Researcher: The target is a PAS domain S-box-containing protein from Flavobacterium.

Target sequence: MTPSYEKAVAKYYKTLRICPVPLVSWAQFRFNLQTKFAEIQAQWSEKEHLYTHLVEHQKVVLVTNPDLTIVYVSANIHELTGYKPSEVLGKTPKMFQGPMTLPHSRERIRKAIAAQRPVCETVLNYKKDGTVYACEIELYPKFTAKGVLSHYLALEKIAS

Starting minibinder: SPALSIPFSAMSPRARATLRAVLRVLRRGASFEEIIEALARAAREARRRARRGESRGREEERARRIALEVTRGVAREGVGALERFLRT

Modeller: All structures and binding outcomes here are computed predictions, not experimental measurements.

Researcher: Tell me if E34T/A38T in the binder compromises binding.

Modeller: Yes, predicted binding is compromised. In helix 2, Glu34 rests against target Leu102 and hydrogen-bonds to the His104 backbone, while the shorter threonine hardly reaches either. Thr38 keeps alanine's contact with target Met100 and adds Leu102, but binder Arg41 and Arg64 lose hydrogen bonds to the target backbone. Neither mutation can be blamed alone.

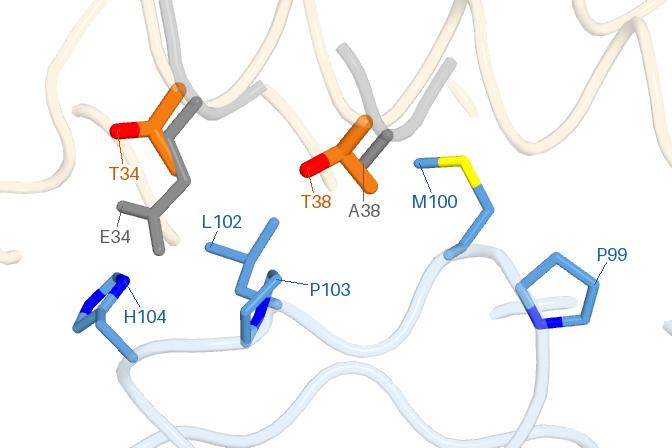
E34T/A38T beside target Met100, Leu102 and His104, with old side chains gray, new ones orange and target residues blue. Dashes in these pictures mark polar contacts in a single prediction; a bond that most other predictions lack is treated as absent in the text.

Researcher: Classify the effect of A38G/E45D on binding as increased, decreased or unchanged.

Modeller: Greatly increased, in the prediction. Both shorten helix 2 side chains. Gly38 only grazes target Met100, where alanine packed, and Asp45 keeps glutamate's contact with target Pro99. Binder Thr18 now meets Met100, while binder Ala42 leaves Pro99. Less bulk may let this target loop settle differently, though the mutations' contributions aren't separable. This variant becomes the running best.

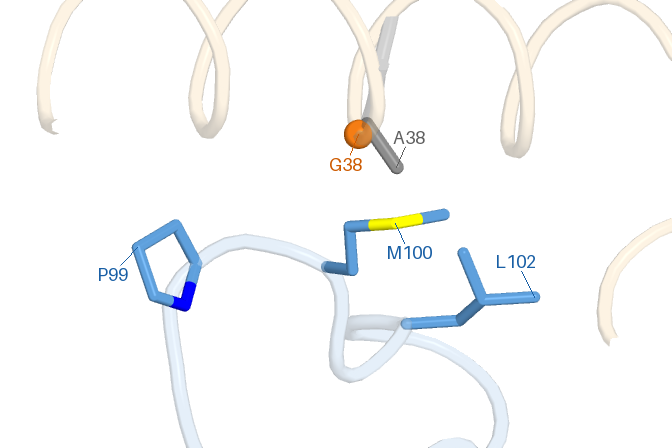
A38G beside target Pro99, Met100 and Leu102.

Researcher: What's the binding verdict on E34L?

Modeller: Unfavorable: much weaker predicted binding. Glu34 lies against target Leu102, Pro103 and His104, hydrogen-bonding to the His104 backbone. With leucine, the binder has no reliable placement. Leucine's side chain cannot hydrogen-bond, which suggests that hydrophobic contact alone is insufficient here.

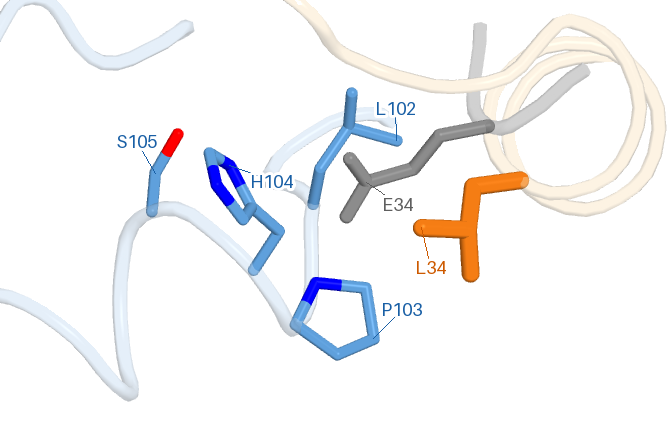
E34L beside target Leu102, Pro103 and His104.

Researcher: Does R28Y/R41A compromise binding?

Modeller: Yes, severely, according to the prediction. In helix 1, Arg28 hydrogen-bonds to target Thr122 and the Ser160 backbone; in helix 2, Arg41 bonds to the backbone of target Pro99. The variant has no dependable pose, plausibly because both long, flexible hydrogen-bond donors are gone.

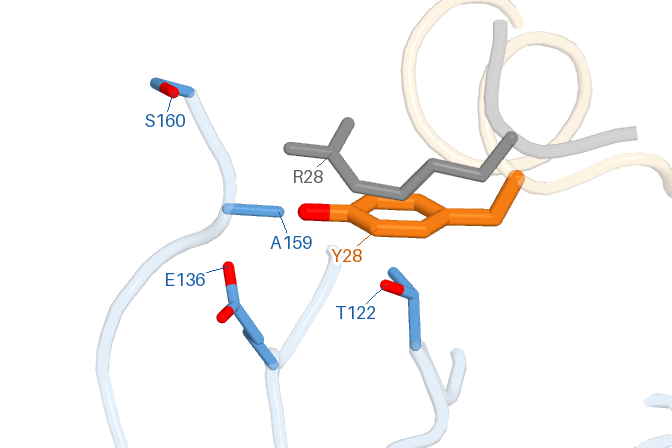
R28Y near target Thr122, Glu136 and Ser160, with the variant laid onto the earlier design's pose.

Researcher: Is binding increased, decreased or unchanged with R24V?

Modeller: Predicted binding is increased. Arg24, in helix 1, touches target Ala134 and hydrogen-bonds to the Ala159 backbone. Valine gives up that bond but nestles against Ala134, Ala159 and Ser160, small residues that may suit a compact side chain. Binder Arg28 gains a salt bridge with target Glu136, although binder Glu34 loses its bond to the His104 backbone. R24V joins A38G/E45D in the running best.

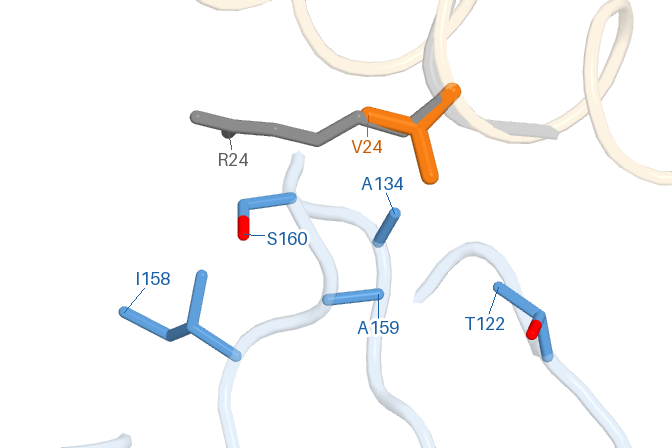
R24V beside target Ala134, Ala159 and Ser160.

Researcher: What's the verdict on A17I/E34H?

Modeller: Unfavorable: modelled binding is far weaker. Ala17, in helix 1, only skims target Thr131 and Val132, while binder Glu34 still has a hydrogen bond to target His104. The variant cannot be placed with confidence. Isoleucine may crowd the target strand, or histidine may be a poor substitute for glutamate's carboxylate.

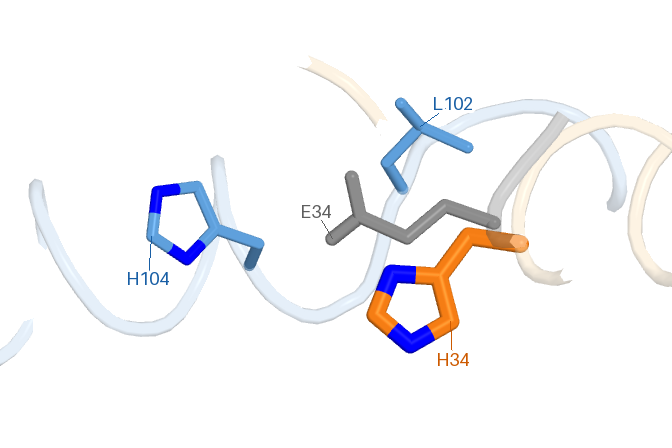
E34H beside target Leu102 and His104.

Researcher: Tell me if V25Y/R28F compromises binding.

Modeller: Yes, predicted binding falls sharply. In helix 1, Val25 sits against target Leu124, and Arg28 bonds with target Thr122, Glu136 and Ser160. No trustworthy pose emerges. Phenylalanine cannot replace those polar interactions, and the aromatic rings may be too bulky against the target's strands.

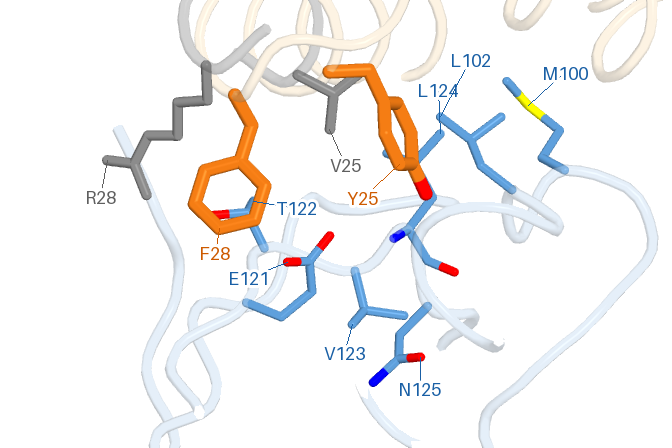
V25Y/R28F near target Thr122 and Leu124, overlaid on the earlier design's pose.

Researcher: How would you classify the effect of V24F/G38V?

Modeller: A large decrease in expected binding. Binder Val24 fits against target Ala134, Ala159 and Ser160, and Gly38 brushes target Pro99 and Met100. Enlarging both leaves the binder's position uncertain. Crowding at either site could explain it.

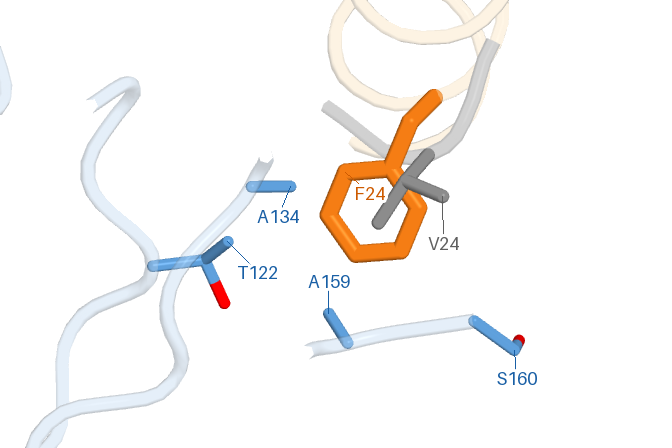
V24F beside target Ala134, Ala159 and Ser160.

Researcher: What's the binding verdict on R47E?

Modeller: Unfavorable: weaker predicted binding. Neither arginine nor glutamate at this helix 2 position touches the target consistently, so the contacts don't explain the cost of reversing the charge.

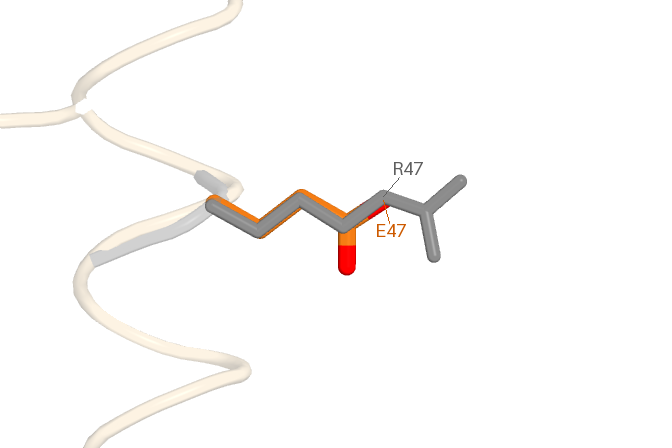
R47E, with no target residue close enough to be drawn.

Researcher: Does A21E compromise binding?

Modeller: Yes, computed binding is much weaker. Ala21, in helix 1, tucks its methyl against Val132 and Tyr133 on a target strand. Glutamate yields no reliable pose, probably because it puts a larger, charged group into a snug, largely nonpolar site.

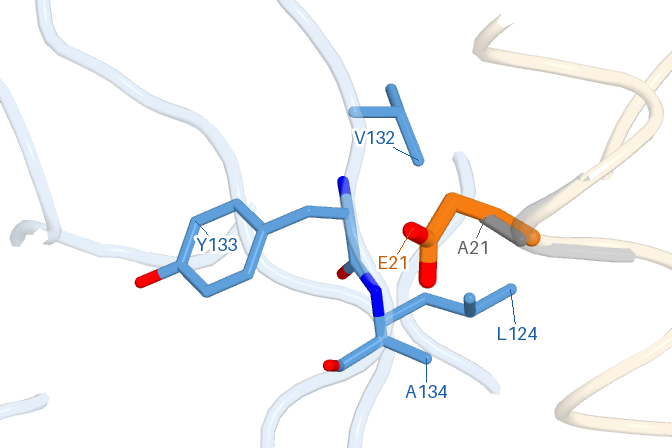
A21E near target Val132 and Tyr133, overlaid on the earlier design's pose.

Researcher: Classify the effect of A21W/G38S on binding.

Modeller: Greatly decreased, as modelled. Tryptophan replaces the small alanine facing target Val132 and Tyr133, and serine adds a side chain near target Pro99 and Met100. The complex is too uncertain to read new contacts from. Limited room at binder position 21 would fit A21E too, but serine may contribute.

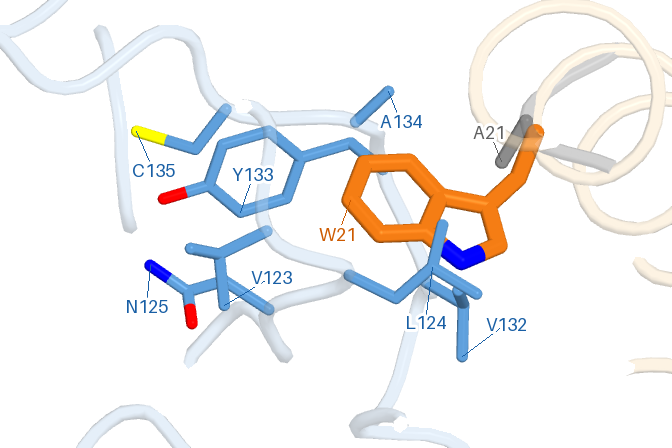
A21W near target Leu124, Val132 and Tyr133, overlaid on the earlier design's pose.

Researcher: And the verdict on V25I/R56N?

Modeller: Indifferent: no real change in predicted binding. Ile25 keeps valine's contact with target Leu124 and adds Thr122. In helix 3, Arg56 leans on target Asp129 and hydrogen-bonds to its backbone, whereas asparagine scarcely reaches it. A gain may offset a loss, or both may matter little. Neither mutation is carried forward.

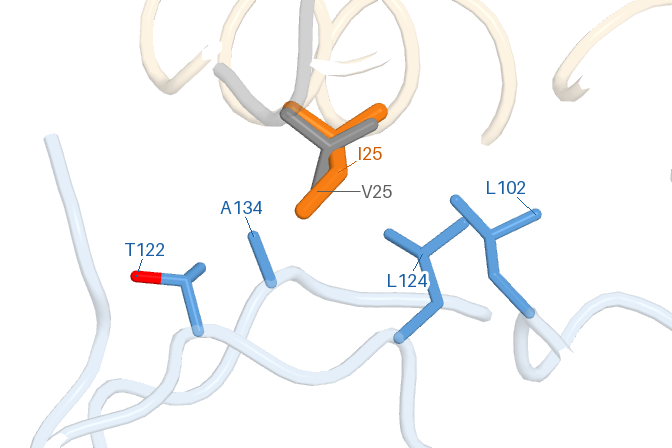
V25I beside target Thr122 and Leu124.

Researcher: Tell me if V25T compromises binding.

Modeller: Yes, predicted binding drops steeply. Threonine has nearly valine's shape but swaps a methyl for a hydroxyl where the binder meets target Leu124. That is enough to leave no convincing pose, suggesting this contact needs a nonpolar surface.

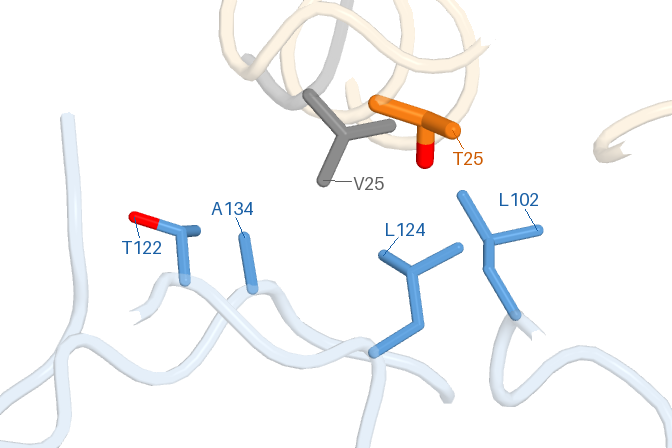
V25T near target Leu102 and Leu124, overlaid on the earlier design's pose.

Researcher: Does A42V leave binding increased, decreased or unchanged?

Modeller: Strongly decreased, in the prediction. Ala42, in helix 2, touches target Met100, and valine touches Pro99 as well. However, binder Asp45 loses contact with Pro99, and binder Arg41 and Arg56 lose their hydrogen bonds to the backbones of target Thr101 and Asp129, respectively. The extra bulk may wedge the surfaces apart.

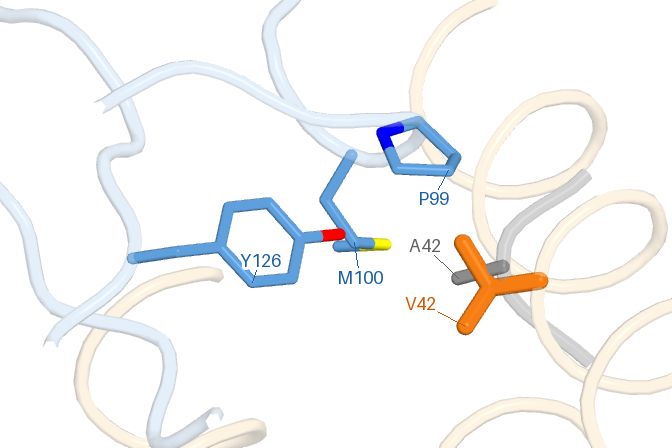
A42V beside target Pro99, Met100 and Tyr126.

Researcher: What's the binding verdict on G38D/E60K?

Modeller: Unfavorable: far weaker expected binding. Binder Gly38 lightly touches target Pro99 and Met100, and Glu60, in helix 3, only grazes target Asp129 and Gly130. The variant has no well-defined placement. Aspartate may bring unwanted bulk and charge to those nonpolar residues, though the charge reversal at position 60 could also matter.

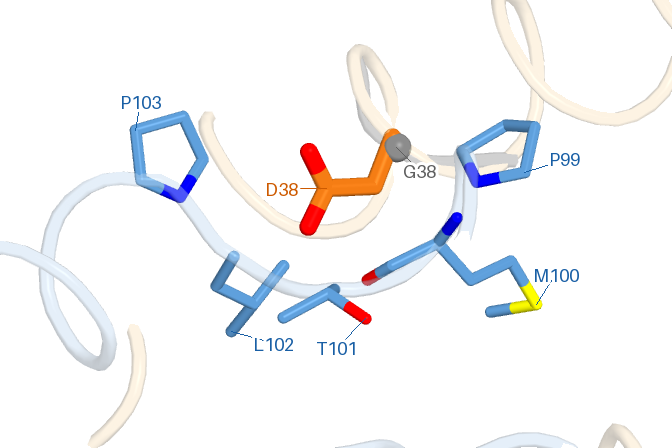
G38D near target Pro99, Met100 and Leu102, overlaid on the earlier design's pose.

Researcher: Does E34W/G38D compromise binding?

Modeller: Yes, modelled binding suffers badly. Tryptophan replaces the glutamate that hydrogen-bonds to target His104, and aspartate again replaces the glycine beside target Met100. No credible pose results. Either mutation could be responsible, since both add bulk along the same stretch of target.

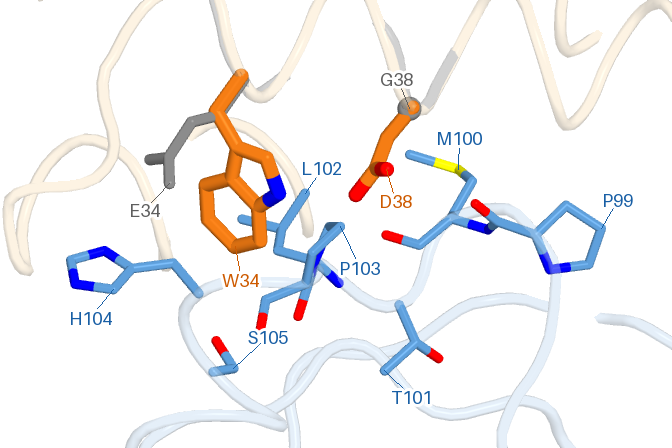
E34W/G38D near target Met100, Leu102 and His104, overlaid on the earlier design's pose.

Researcher: Classify the effect of R41I.

Modeller: Predicted binding is greatly decreased. Binder Arg41 hydrogen-bonds to the backbones of target Pro99 and Thr101 and lies against Pro103. Isoleucine makes only glancing contact with Pro99, the binder shifts, and its Val24 loses target Ser160. Arginine's reach and hydrogen bonds appear to anchor helix 2 to this loop.

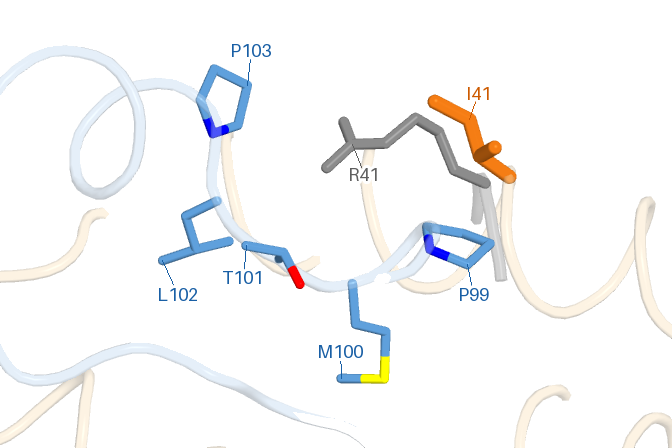
R41I beside target Pro99, Thr101 and Pro103.

Researcher: Which design is best overall?

Modeller: The one carrying R24V/A38G/E45D, with a confidently modelled interface and far better predicted binding than the start: SPALSIPFSAMSPRARATLRAVLVVLRRGASFEEIIEGLARAARDARRRARRGESRGREEERARRIALEVTRGVAREGVGALERFLRT

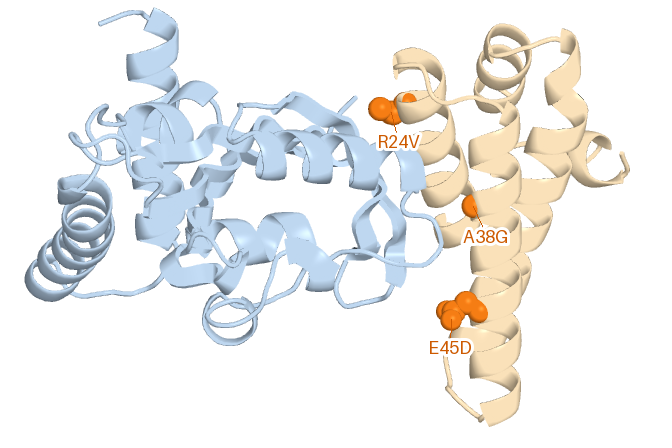
The final complex, with the target pale blue, the binder pale orange and the R24V/A38G/E45D changes as orange spheres.

Researcher: What does this target want from a binder?

Modeller: Along helix 1, the predictions favor compact nonpolar side chains: Ala21 against target Val132 and Tyr133, Val24 against Ala134, and Val25, or perhaps isoleucine, against Leu124. Around target Pro99, Met100 and Leu102, they favor packing by binder Thr18, Ile35 and Leu39, a small Ala42, and Gly38 paired with Asp45.

They also favor long polar side chains as anchors: binder Arg28 to target Thr122 and Glu136, Glu34 to His104, and Arg41 to the Pro99 and Thr101 backbones. Binder Arg14, Arg56 and Arg64 bond to the target backbone at Asp129 and Gly130, though no variant isolates their value.

The predictions argue against added bulk or charge at binder position 21, polarity at 25, bulk at 42, hydrophobic replacements at 34 and 41, and glutamate at 47. Enlarging position 38 or making 28 aromatic also looks unfavorable, but that evidence comes only from paired mutations.